# Substitutions in an antibody Fv against a YjgF family protein

The target is a putative translation initiation inhibitor of the YjgF family, from Pseudomonadota.

Target sequence (its residues take no prefix): MYLAGQIAEDTDQDITGQTREVLGHIDCLLKEANSNKAHLLSVQIYISDMIHFPGMNAVWDSWVAEDNTPPRATVEAKLANPACLVEIVVIAAQRS

Starting Fv (heavy chain H: and light chain L:, each numbered sequentially): VH: QVQLVESGGGLIQPGGSLRLSCAASGFTDGSGSMSWVRQAPGKGLEWVSVIFSSGTITYADSVKGRFTISRDNSKNTLYLQMNSLRAEDTAVYYCARLEIYSLAMAYWGQGTLVTVSS VL: QSALTQPPSASGSPGQSVTISCTGTSSDIGGYNIVSWYQQHPGKAPKLMIYEVSKRPSGVPDRFSGSKSGNTASLTVSGLQAEDEADYYCSSLDFRSYTYVFGGGTKLTVL

Structure prediction before any mutation:
């Protein structure tokens, strides 16, 4: 299962707030698809500037499933909306 | 319904070792960043160590090299192995759990007392 | 690791407002919006009152509020009640060392 890239709606937040909102969106979408973060297969993270990496990573480290840490790549990229600091694309297994 | 219960505290001589445990129950998420925070008698809170859900671990400088944080997910239990204990390690040791999306210590146990004295 | 700076005490009469300051550095308080405040009554475990600078957990009354400017965070307790008499600690993650730091604590007295 492939999710569209997730971004925060409230872009007035700093990187920690935006990352939290994005991870919340991902949790909701996975649940709707009868899955959860323990079934993540691949994660791609785009941040608008590498200065954001420590803040994004701290929220990620607290959120990720204890018993299934997915492969993750993080790169700097110019995002479509300049106020977006982070975008996350995930691939997950569905439960059957 | 969520609960954290520390155990393993006691009286020990300087240079000794203790292992603290924190049993967690009632948590339904697949994430669990956990921390140890201590409080010497009559003093403020001092952070000791964290283990993030990712497995990343950090320590306060005052305990680095002497203390080891670990967890056993099959038992929902956090541990703190304390070696080379000193008088200044005397404190109530709290177990805390971070809220799933935040970096705040949202849940706390009632603490276990460690006394390091001759 | 350095402690965050808080006044050792604060006081107010019932119904008044009190503000407690917490000063750190650009790598902790001045970094990201990850400031937390904890209340501790004597003999009890700490309780989270504010997270992410200004947000309240469920069950914390709206008379507790938080803010931040530069390297200084503030906790404001309005409409003081006797039960607010406690010790208050601020905390943040230092993003350079990836370690937590607490303030020294403030004893709040309700007169």
């Amino acid at each position: 299962m492939y999710l569209a890239g997730q971004i925060a709606e409230d872009t007035d937040q700093d990187i920690t707030g935006q990352t939290r909102e994005v991870l919340g969106h991902i949790d909701c979408l996975l649940k709707e698809a009868n899955s959860n973060k323990a079934h993540l297969l691949s994660v791609q993270i785009y941040i608008s500037d590498m200065i954001h990496f420590p803040g994004m990573n701290a929220v990620w480290d607290s959120w990720v499933a204890e018993d299934n840490t997915p492969p993750r790549a993080t790169v700097e990229a110019k995002l479509a909306n300049p106020a977006c600091l982070v975008e996350i694309v995930v691939i997950a297994a569905q439960r059957s | 319904q969520v609960q954290l219960v520390e155990s393993g505290g006691g009286l020990i001589q300087p240079g000794g070792s203790l292992r603290l445990s924190c049993a967690a129950s009632g948590f339904t998420d697949g994430s669990g960043s956990m921390s140890w925070v201590r409080q010497a008698p009559g003093k403020g809170l001092e952070w000791v160590s964290v283990i993030f859900s990712s497995g990343t671990i950090t320590y306060a400088d005052s305990v680095k090299g002497r203390f080891t944080i670990s967890r056993d997910n099959s038992k929902n239990t956090l541990y703190l192995q304390m070696n080379s204990l000193r008088a200044e390690d005397t404190a109530v040791y709290y177990c805390a759990r971070l809220e799933i999306y935040s970096l705040a210590m949202a849940y706390w146990g009632q603490g276990t007392l460690v006394t390091v004295s001759s | 690791q350095s402690a965050l700076t808080q006044p050792p005490s604060a006081s107010g009469s019932p119904g008044q407002s009190v503000t407690i300051s917490c000063t750190g550095t650009s790598s902790d308080i001045g970094g990201y919006n990850i400031v937390s405040w904890y209340q501790q009554h004597p003999g009890k475990a700490p309780k989270l009152m504010i997270y992410e600078v200004s947000k309240r957990p469920s069950g914390v009354p709206d008379r507790f509020s938080g803010s931040k400017s530069g390297n200084t965070a503030s906790l404001t307790v309005s409409g003081l009640q006797a039960e607010d008499e406690a010790d208050y600690y601020c905390s943040s993650l230092d993003f350079r060392s990836y370690t937590y730091v607490f303030g020294g604590g403030t004893k709040l007295t309700v007169l």

All structures and binding outcomes here are computed predictions, not measurements.

## Round 1: H:I100P and L:N33D

Compare the H:I100P, L:N33D variant with the starting design: which is predicted to bind more tightly? The variant, which becomes the baseline.

In CDR-H3, H:Ile100 only grazes Lys37, Ser62 and Trp63, and proline stays near the first two. Proline restricts the backbone and may steady the loop, where H:Tyr101 gains a backbone hydrogen bond to Ser62. In CDR-L1, L:Asp33 keeps the asparagine's backbone bond to Asp14 but brings like charges together. Hydrogen bonds to Val64 and Glu66 also shift, so the contacts offer no single explanation.

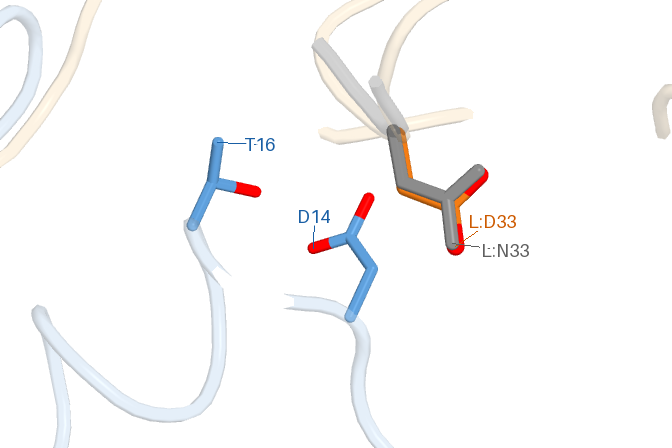
L:N33D beside Asp14 and Thr16, with the old side chain gray, the new one orange and target residues blue. These views use one predicted model apiece and draw its polar contacts as dashes; only those that persist from model to model count as bonds in the text.

## Round 2: H:S53T and L:D33S

H:S53T with L:D33S would impair recognition of the target: true? True, predicted recognition is impaired, and the baseline stays.

In CDR-H2, H:Thr53 keeps the serine's backbone bond to Asp61, adds hydrogen bonds to the Asp61 and Val64 backbones, and rests against Glu66 instead of Ser62. L:Ser33 trades packing and charge repulsion at Asp14 for another hydrogen bond. These contacts look favorable and do not explain the decline.

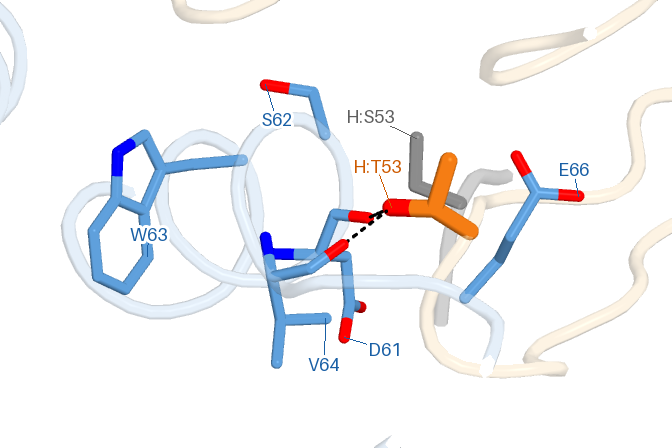
H:S53T with the target's Asp61, Ser62, Val64 and Glu66.

## Round 3: H:G32N, H:S53D and H:Y101F

Does binding survive H:G32N, H:S53D and H:Y101F intact? No, it is predicted to weaken.

In the baseline, H:Gly32 skims Glu66, H:Ser53 bonds to Asp61, and H:Tyr101 lies against Arg20, Leu23, Gly24 and Trp63. None of their replacements holds a steady contact, and the framework residue H:Arg71 loses its salt bridge to Glu66. An aspartate may be unwelcome near acidic Asp61 and Glu66, though its effect is not isolated.

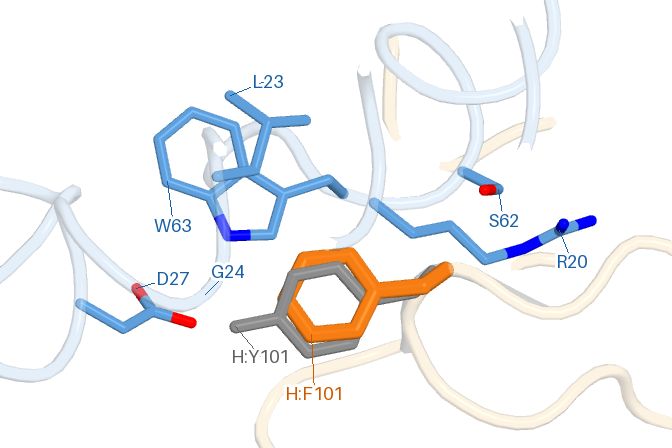
H:Y101F with the target's Arg20, Leu23, Asp27 and Trp63.

## Round 4: H:G32Y and H:S53Y

Which should bind more tightly, the baseline or the H:G32Y, H:S53Y variant? The baseline, by a wide predicted margin.

The antibody adopts a different pose. H:Tyr32 has no stable partner, and H:Tyr53 meets Met50 in place of Asp61 and Ser62. Two large rings probably cannot fit where glycine and serine let the loops approach the target closely.

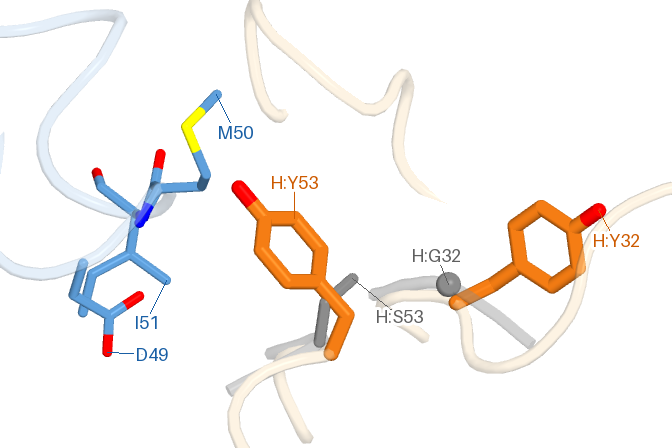
H:S53Y and H:G32Y with the target's Asp49, Met50 and Ile51, the old binder laid onto the new pose.

## Round 5: H:Y101Q, L:Y32N and L:D33N

Is it true that H:Y101Q, L:Y32N and L:D33N would impair recognition? Yes, modelled recognition suffers severely.

The pose changes again. H:Gln101 lies against Phe53, away from the tyrosine's site at Leu23 and Trp63. L:Tyr32 covers Ile15, Thr16 and Gly55, whereas L:Asn32 reaches only Thr16, and L:Asn33 lets go of Asp14. Exchanging two rings for smaller polar amides plausibly removes nonpolar surface that holds the antibody in place.

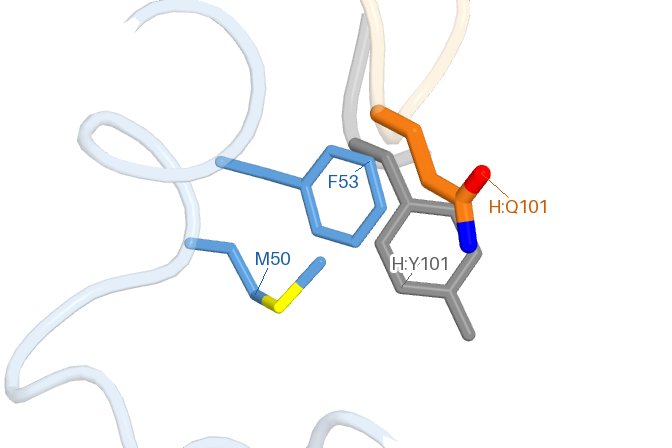
H:Y101Q with the target's Met50 and Phe53, the old binder laid onto the new pose.

## Round 6: H:F52Y and H:Y101F

Does binding come through H:F52Y and H:Y101F intact? No, computed binding weakens.

One ring gains a hydroxyl and the other loses one. H:Tyr52 leans on Asp61 as phenylalanine does, with no new bond. H:Phe101 stays against Arg20, Leu23 and Trp63 and gains a backbone bond to Arg20, but gives up Gly24 and the hydrogen bond to Asp27. Either substitution could be responsible, so this does not show that the Asp27 bond is needed.

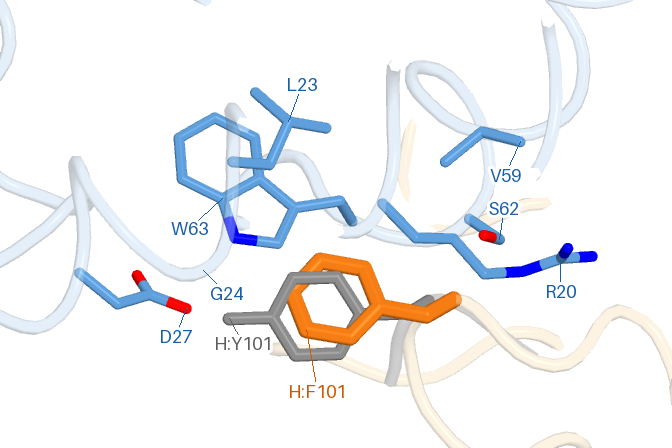
H:Y101F among the target's Arg20, Leu23, Gly24, Asp27 and Trp63.

## Round 7: H:Y101F and H:L103V

Set the H:Y101F, H:L103V variant beside the baseline: which binds more tightly? The baseline is predicted to, by far.

In the baseline, CDR-H3 places H:Tyr101 against Leu23 and Trp63, and H:Leu103 against Ala58. Valine is shorter and may fail to reach that small helical residue, but the variant has no reliable pose in which to check.

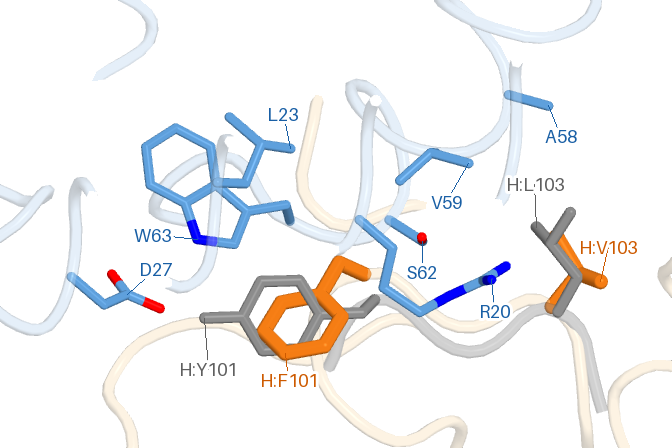
H:Y101F and H:L103V with the target's Leu23, Ala58 and Trp63.

## Round 8: H:Y101F and L:Y32T

H:Y101F with L:Y32T would harm recognition: true or false? True, and the predicted harm is large.

Phenylalanine lacks the hydroxyl that bonds to Asp27, and threonine is probably too short to span Ile15, Thr16 and Gly55 as L:Tyr32 does. The variant cannot be placed with confidence, so its contacts are unknown.

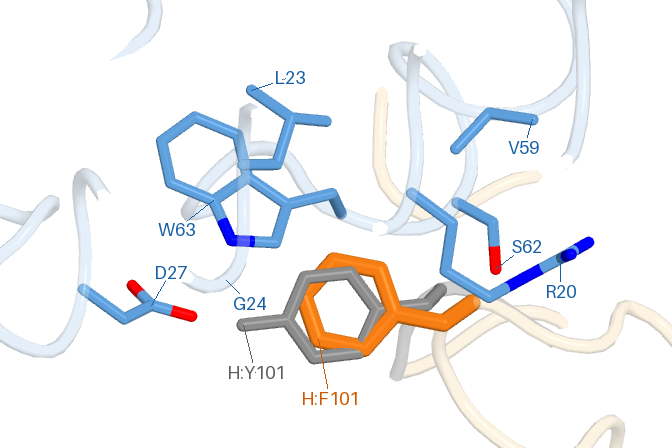
H:Y101F shown with the target's Arg20, Asp27, Ser62 and Trp63.

## Round 9: H:S53T, L:F95M and L:R96K

Does binding survive H:S53T, L:F95M and L:R96K intact? Yes, and it is predicted to improve, so all three enter the baseline.

In CDR-L3, L:Phe95 touches only Pro54, while L:Met95 lies along Pro54, Gly55 and Ala58. A flexible nonpolar chain may follow this helix better than a rigid ring. H:Thr53 again adds bonds to the Asp61 and Val64 backbones, and neither L:Arg96 nor L:Lys96 makes a lasting contact. H:S53T also appears in the weaker variant of round 2, so the accompanying substitutions evidently matter.

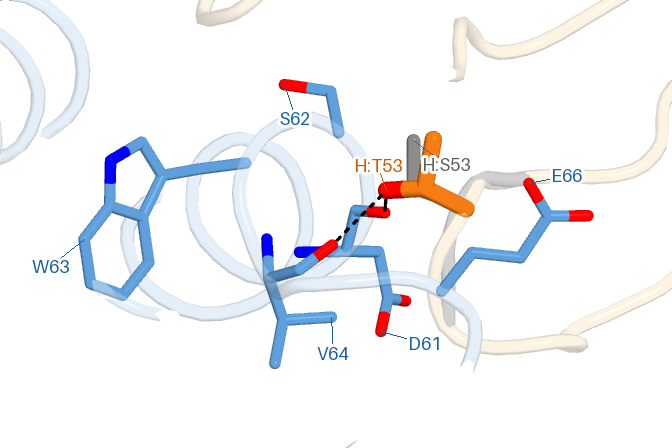
H:S53T beside the target's Asp61, Ser62, Trp63 and Val64.

## Round 10: H:T56R and L:M95V

Compare the H:T56R, L:M95V variant with the baseline: which has the tighter predicted binding? The baseline, by a long way.

H:Thr56 in CDR-H2 hardly reaches Asp61, while arginine forms a salt bridge with it. L:Val95, however, only brushes Pro54 and leaves Gly55 and Ala58. A surface salt bridge competes with water and may be poor compensation for that lost packing.

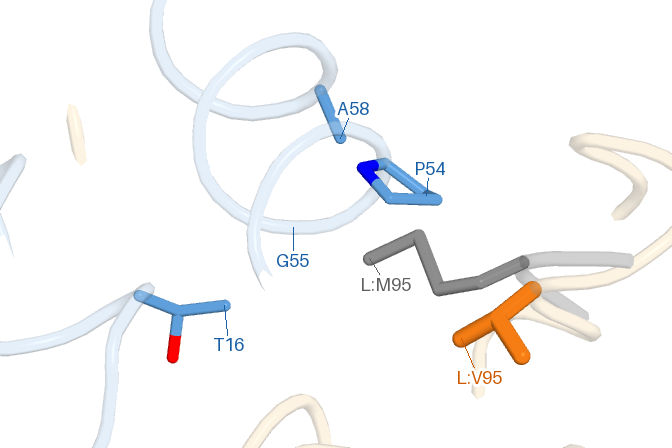
L:M95V with the target's Thr16, Pro54, Gly55 and Ala58.

## Round 11: H:S54H and L:Y32F

Would H:S54H and L:Y32F impair recognition? Yes, predicted recognition falls sharply, and no dependable pose emerges.

H:Ser54 sits close against Asp61, bonding through both backbone and side chain, so histidine may be too bulky there. L:Phe32 retains the ring that covers Ile15, Thr16 and Gly55 in the baseline, but lacks its hydroxyl. The two effects cannot be separated.

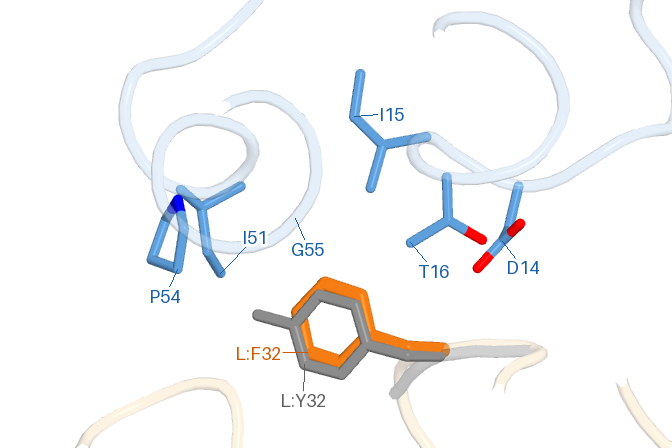
L:Y32F with the target's Ile15, Thr16 and Gly55, the variant laid onto the earlier design's pose.

## Round 12: H:Y101F and H:L103W

Does binding withstand H:Y101F and H:L103W? No, it is expected to weaken greatly.

H:Phe101 again lacks the hydroxyl for Asp27, and tryptophan puts a double ring where H:Leu103 meets Ala58. Together with round 7, this suggests a space sized for leucine. Both variants also carry H:Y101F, however, and neither has a trustworthy pose.

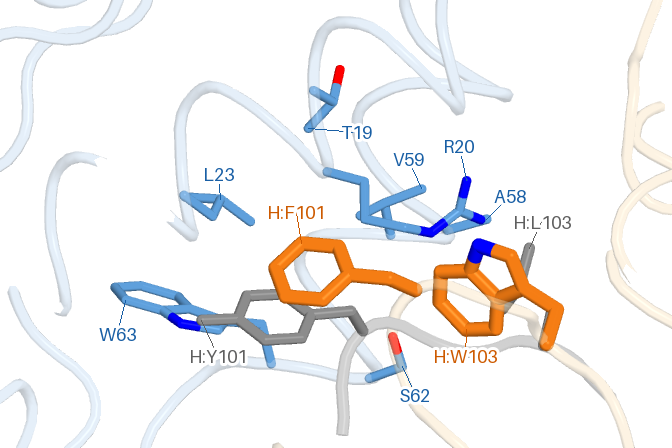
H:Y101F and H:L103W with the target's Arg20, Leu23, Ala58 and Trp63, the variant laid onto the earlier design's pose.

## Round 13: H:P100L and L:Y32E

Which holds the target more tightly, the H:P100L, L:Y32E variant or the baseline? The baseline, by a large computed margin.

L:Glu32 keeps the tyrosine's contacts with Ile15 and Thr16 but loses Gly55 and puts negative charge near Asp14. L:Met95 also slips off Gly55 and Ala58. H:Leu100, like proline, stays at the fringe near Ser62. Lost packing is a likely cause, perhaps compounded by a second acid next to L:Asp33.

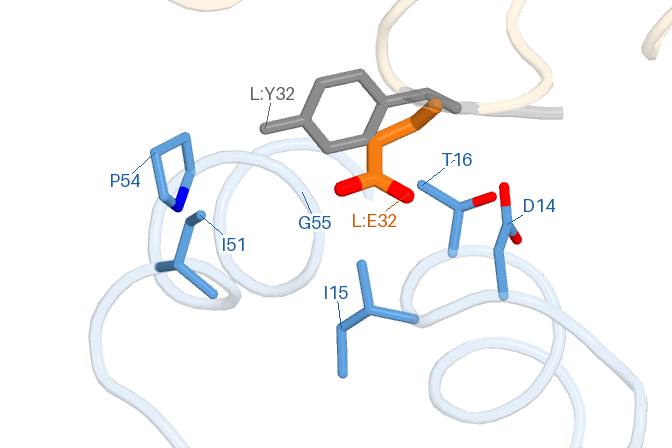
L:Y32E with the target's Asp14, Ile15, Thr16 and Gly55.

## Round 14: H:S31R and H:F52N

H:S31R with H:F52N would impair recognition: true? True, modelled recognition is much poorer.

In CDR-H1, H:Arg31 turns the serine's hydrogen bond with Glu66 into a salt bridge. H:Asn52 still touches Asp61 but loses the ring's contact with Ser62, while L:Tyr98 gives up its Asp61 bond and engages Pro54. As in round 10, a new salt bridge apparently fails to offset losses along the helix.

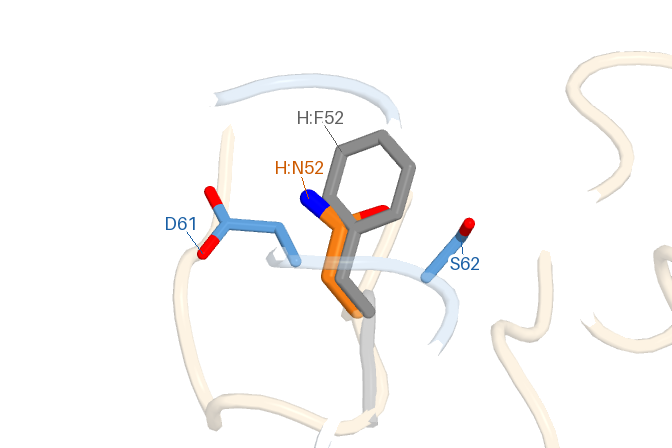
H:F52N beside the target's Asp61 and Ser62.

## Round 15: H:S31K, H:T53F and L:G31S

Is binding left intact by H:S31K, H:T53F and L:G31S? No, predicted binding drops steeply, and the pose is uncertain.

Lysine replaces a serine bonded to Glu66, and L:Ser31 adds a side chain where glycine skims Asp14. H:Phe53 cannot reproduce the threonine's side-chain bonds to the Asp61 and Val64 backbones. Its bulk is a reasonable suspect, as with tyrosine in round 4.

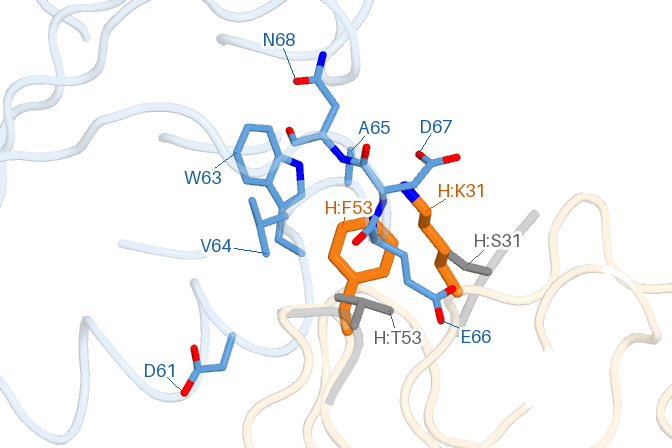
H:T53F and H:S31K with the target's Asp61, Val64 and Glu66, the variant laid onto the earlier design's pose.

## Round 16: H:S33Y, H:Y101E and L:M95F

Between the baseline and the H:S33Y, H:Y101E, L:M95F variant, which is predicted to bind more tightly? The baseline, by far.

No reliable pose is found, so only the old contacts offer clues. Tyrosine may crowd the spot where H:Ser33 grazes Asp61 and Ser62. H:Glu101 would bring charge to nonpolar Leu23 and Trp63, near acidic Asp27, and L:Phe95 restores a ring that earlier covers less helix than methionine.

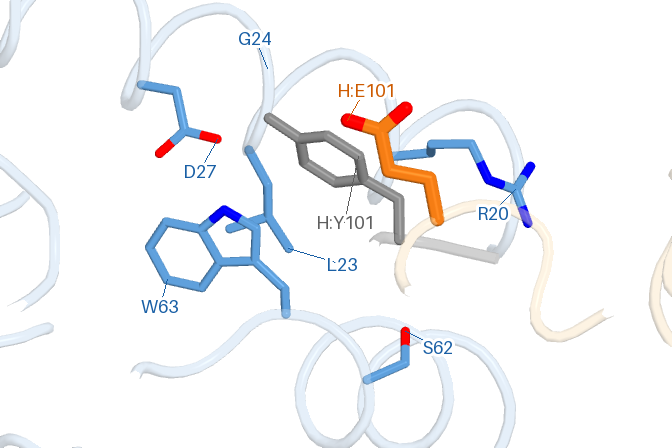
H:Y101E with the target's Arg20, Leu23, Asp27 and Trp63, the variant laid onto the earlier design's pose.

## Round 17: H:S31L and H:Y101L

Is it true that H:S31L and H:Y101L would impair recognition? Not true; predicted recognition improves, and both join the baseline.

H:Leu101 gives up the tyrosine's contacts with Gly24 and Asp27 but still nestles against Arg20, Leu23 and Trp63, with backbone bonds to Arg20 and Ser62. Nonpolar fit therefore seems to matter more here than the Asp27 bond. H:Leu31 bonds to Glu66 through its backbone, replacing the serine's side-chain bond.

Nearby, H:Gly32 gains a bond to Glu66 and H:Thr56 one to Asp61, while H:Thr53 and H:Ser54 lose their backbone-to-backbone bonds with Asp61. Neither leucine can be credited alone.

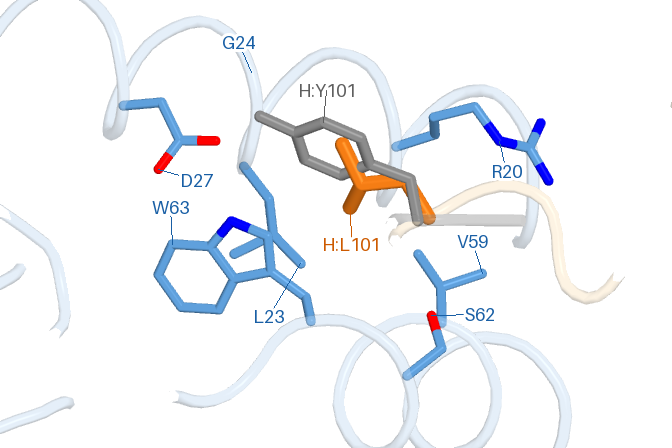
H:Y101L among the target's Arg20, Leu23, Ser62 and Trp63.

## Round 18: L:Y32R, L:D33T and L:E52K

Does binding survive L:Y32R, L:D33T and L:E52K intact? No, it is predicted to weaken greatly, with no convincing pose.

The substitutions remove the ring lying on Ile15, Thr16 and Gly55 and alter the residue bonded to Asp14. They also reverse the charge of L:Glu52 in CDR-L2, which probably turns its salt bridge with Arg20 into repulsion.

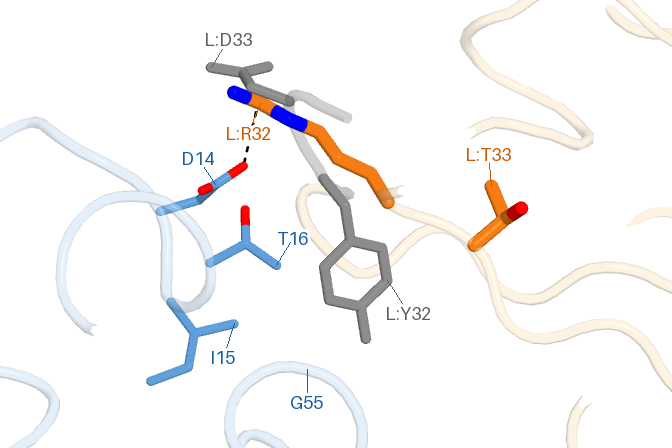
L:Y32R and L:D33T with the target's Asp14, Ile15, Thr16 and Gly55.

## The resulting design

The best design is that of round 17, carrying H:S31L, H:S53T, H:I100P, H:Y101L, L:N33D, L:F95M and L:R96K. It is predicted to bind far better than the starting Fv, and its interface is modelled with confidence.

Its sequence: VH: QVQLVESGGGLIQPGGSLRLSCAASGFTDGLGSMSWVRQAPGKGLEWVSVIFTSGTITYADSVKGRFTISRDNSKNTLYLQMNSLRAEDTAVYYCARLEPLSLAMAYWGQGTLVTVSS VL: QSALTQPPSASGSPGQSVTISCTGTSSDIGGYDIVSWYQQHPGKAPKLMIYEVSKRPSGVPDRFSGSKSGNTASLTVSGLQAEDEADYYCSSLDMKSYTYVFGGGTKLTVL

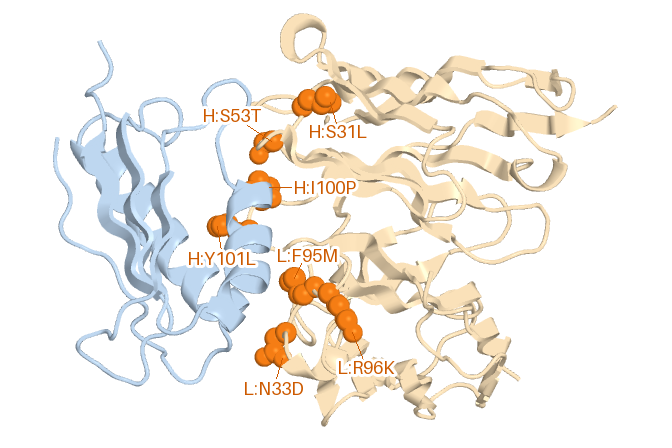
The whole final complex, with the target pale blue, the binder pale orange and side chains that differ from the start as orange spheres.

## What this target wants from a binder

The predictions favor well-fitted nonpolar side chains on the target's helices: H:Leu101 on Arg20, Leu23 and Trp63, H:Leu103 on Ala58, and L:Met95 along Pro54, Gly55 and Ala58. They also favor keeping H:Phe52 over Asp61 and Ser62, and L:Tyr32 over Ile15, Thr16 and Gly55. Every variant lacking that tyrosine fares far worse.

Around Asp61 and the Glu66 loop, they favor small hydrogen-bonding residues, namely H:Gly32, H:Thr53, H:Ser54 and H:Thr56. Two salt bridges complete the interface, H:Arg71 with Glu66 and L:Glu52 with Arg20.

They disfavor bulky replacements for those small residues, phenylalanine, glutamine or glutamate in place of H:Leu101, and new salt bridges that come with lost packing. Because every round changes several residues, each single-position preference remains an inference.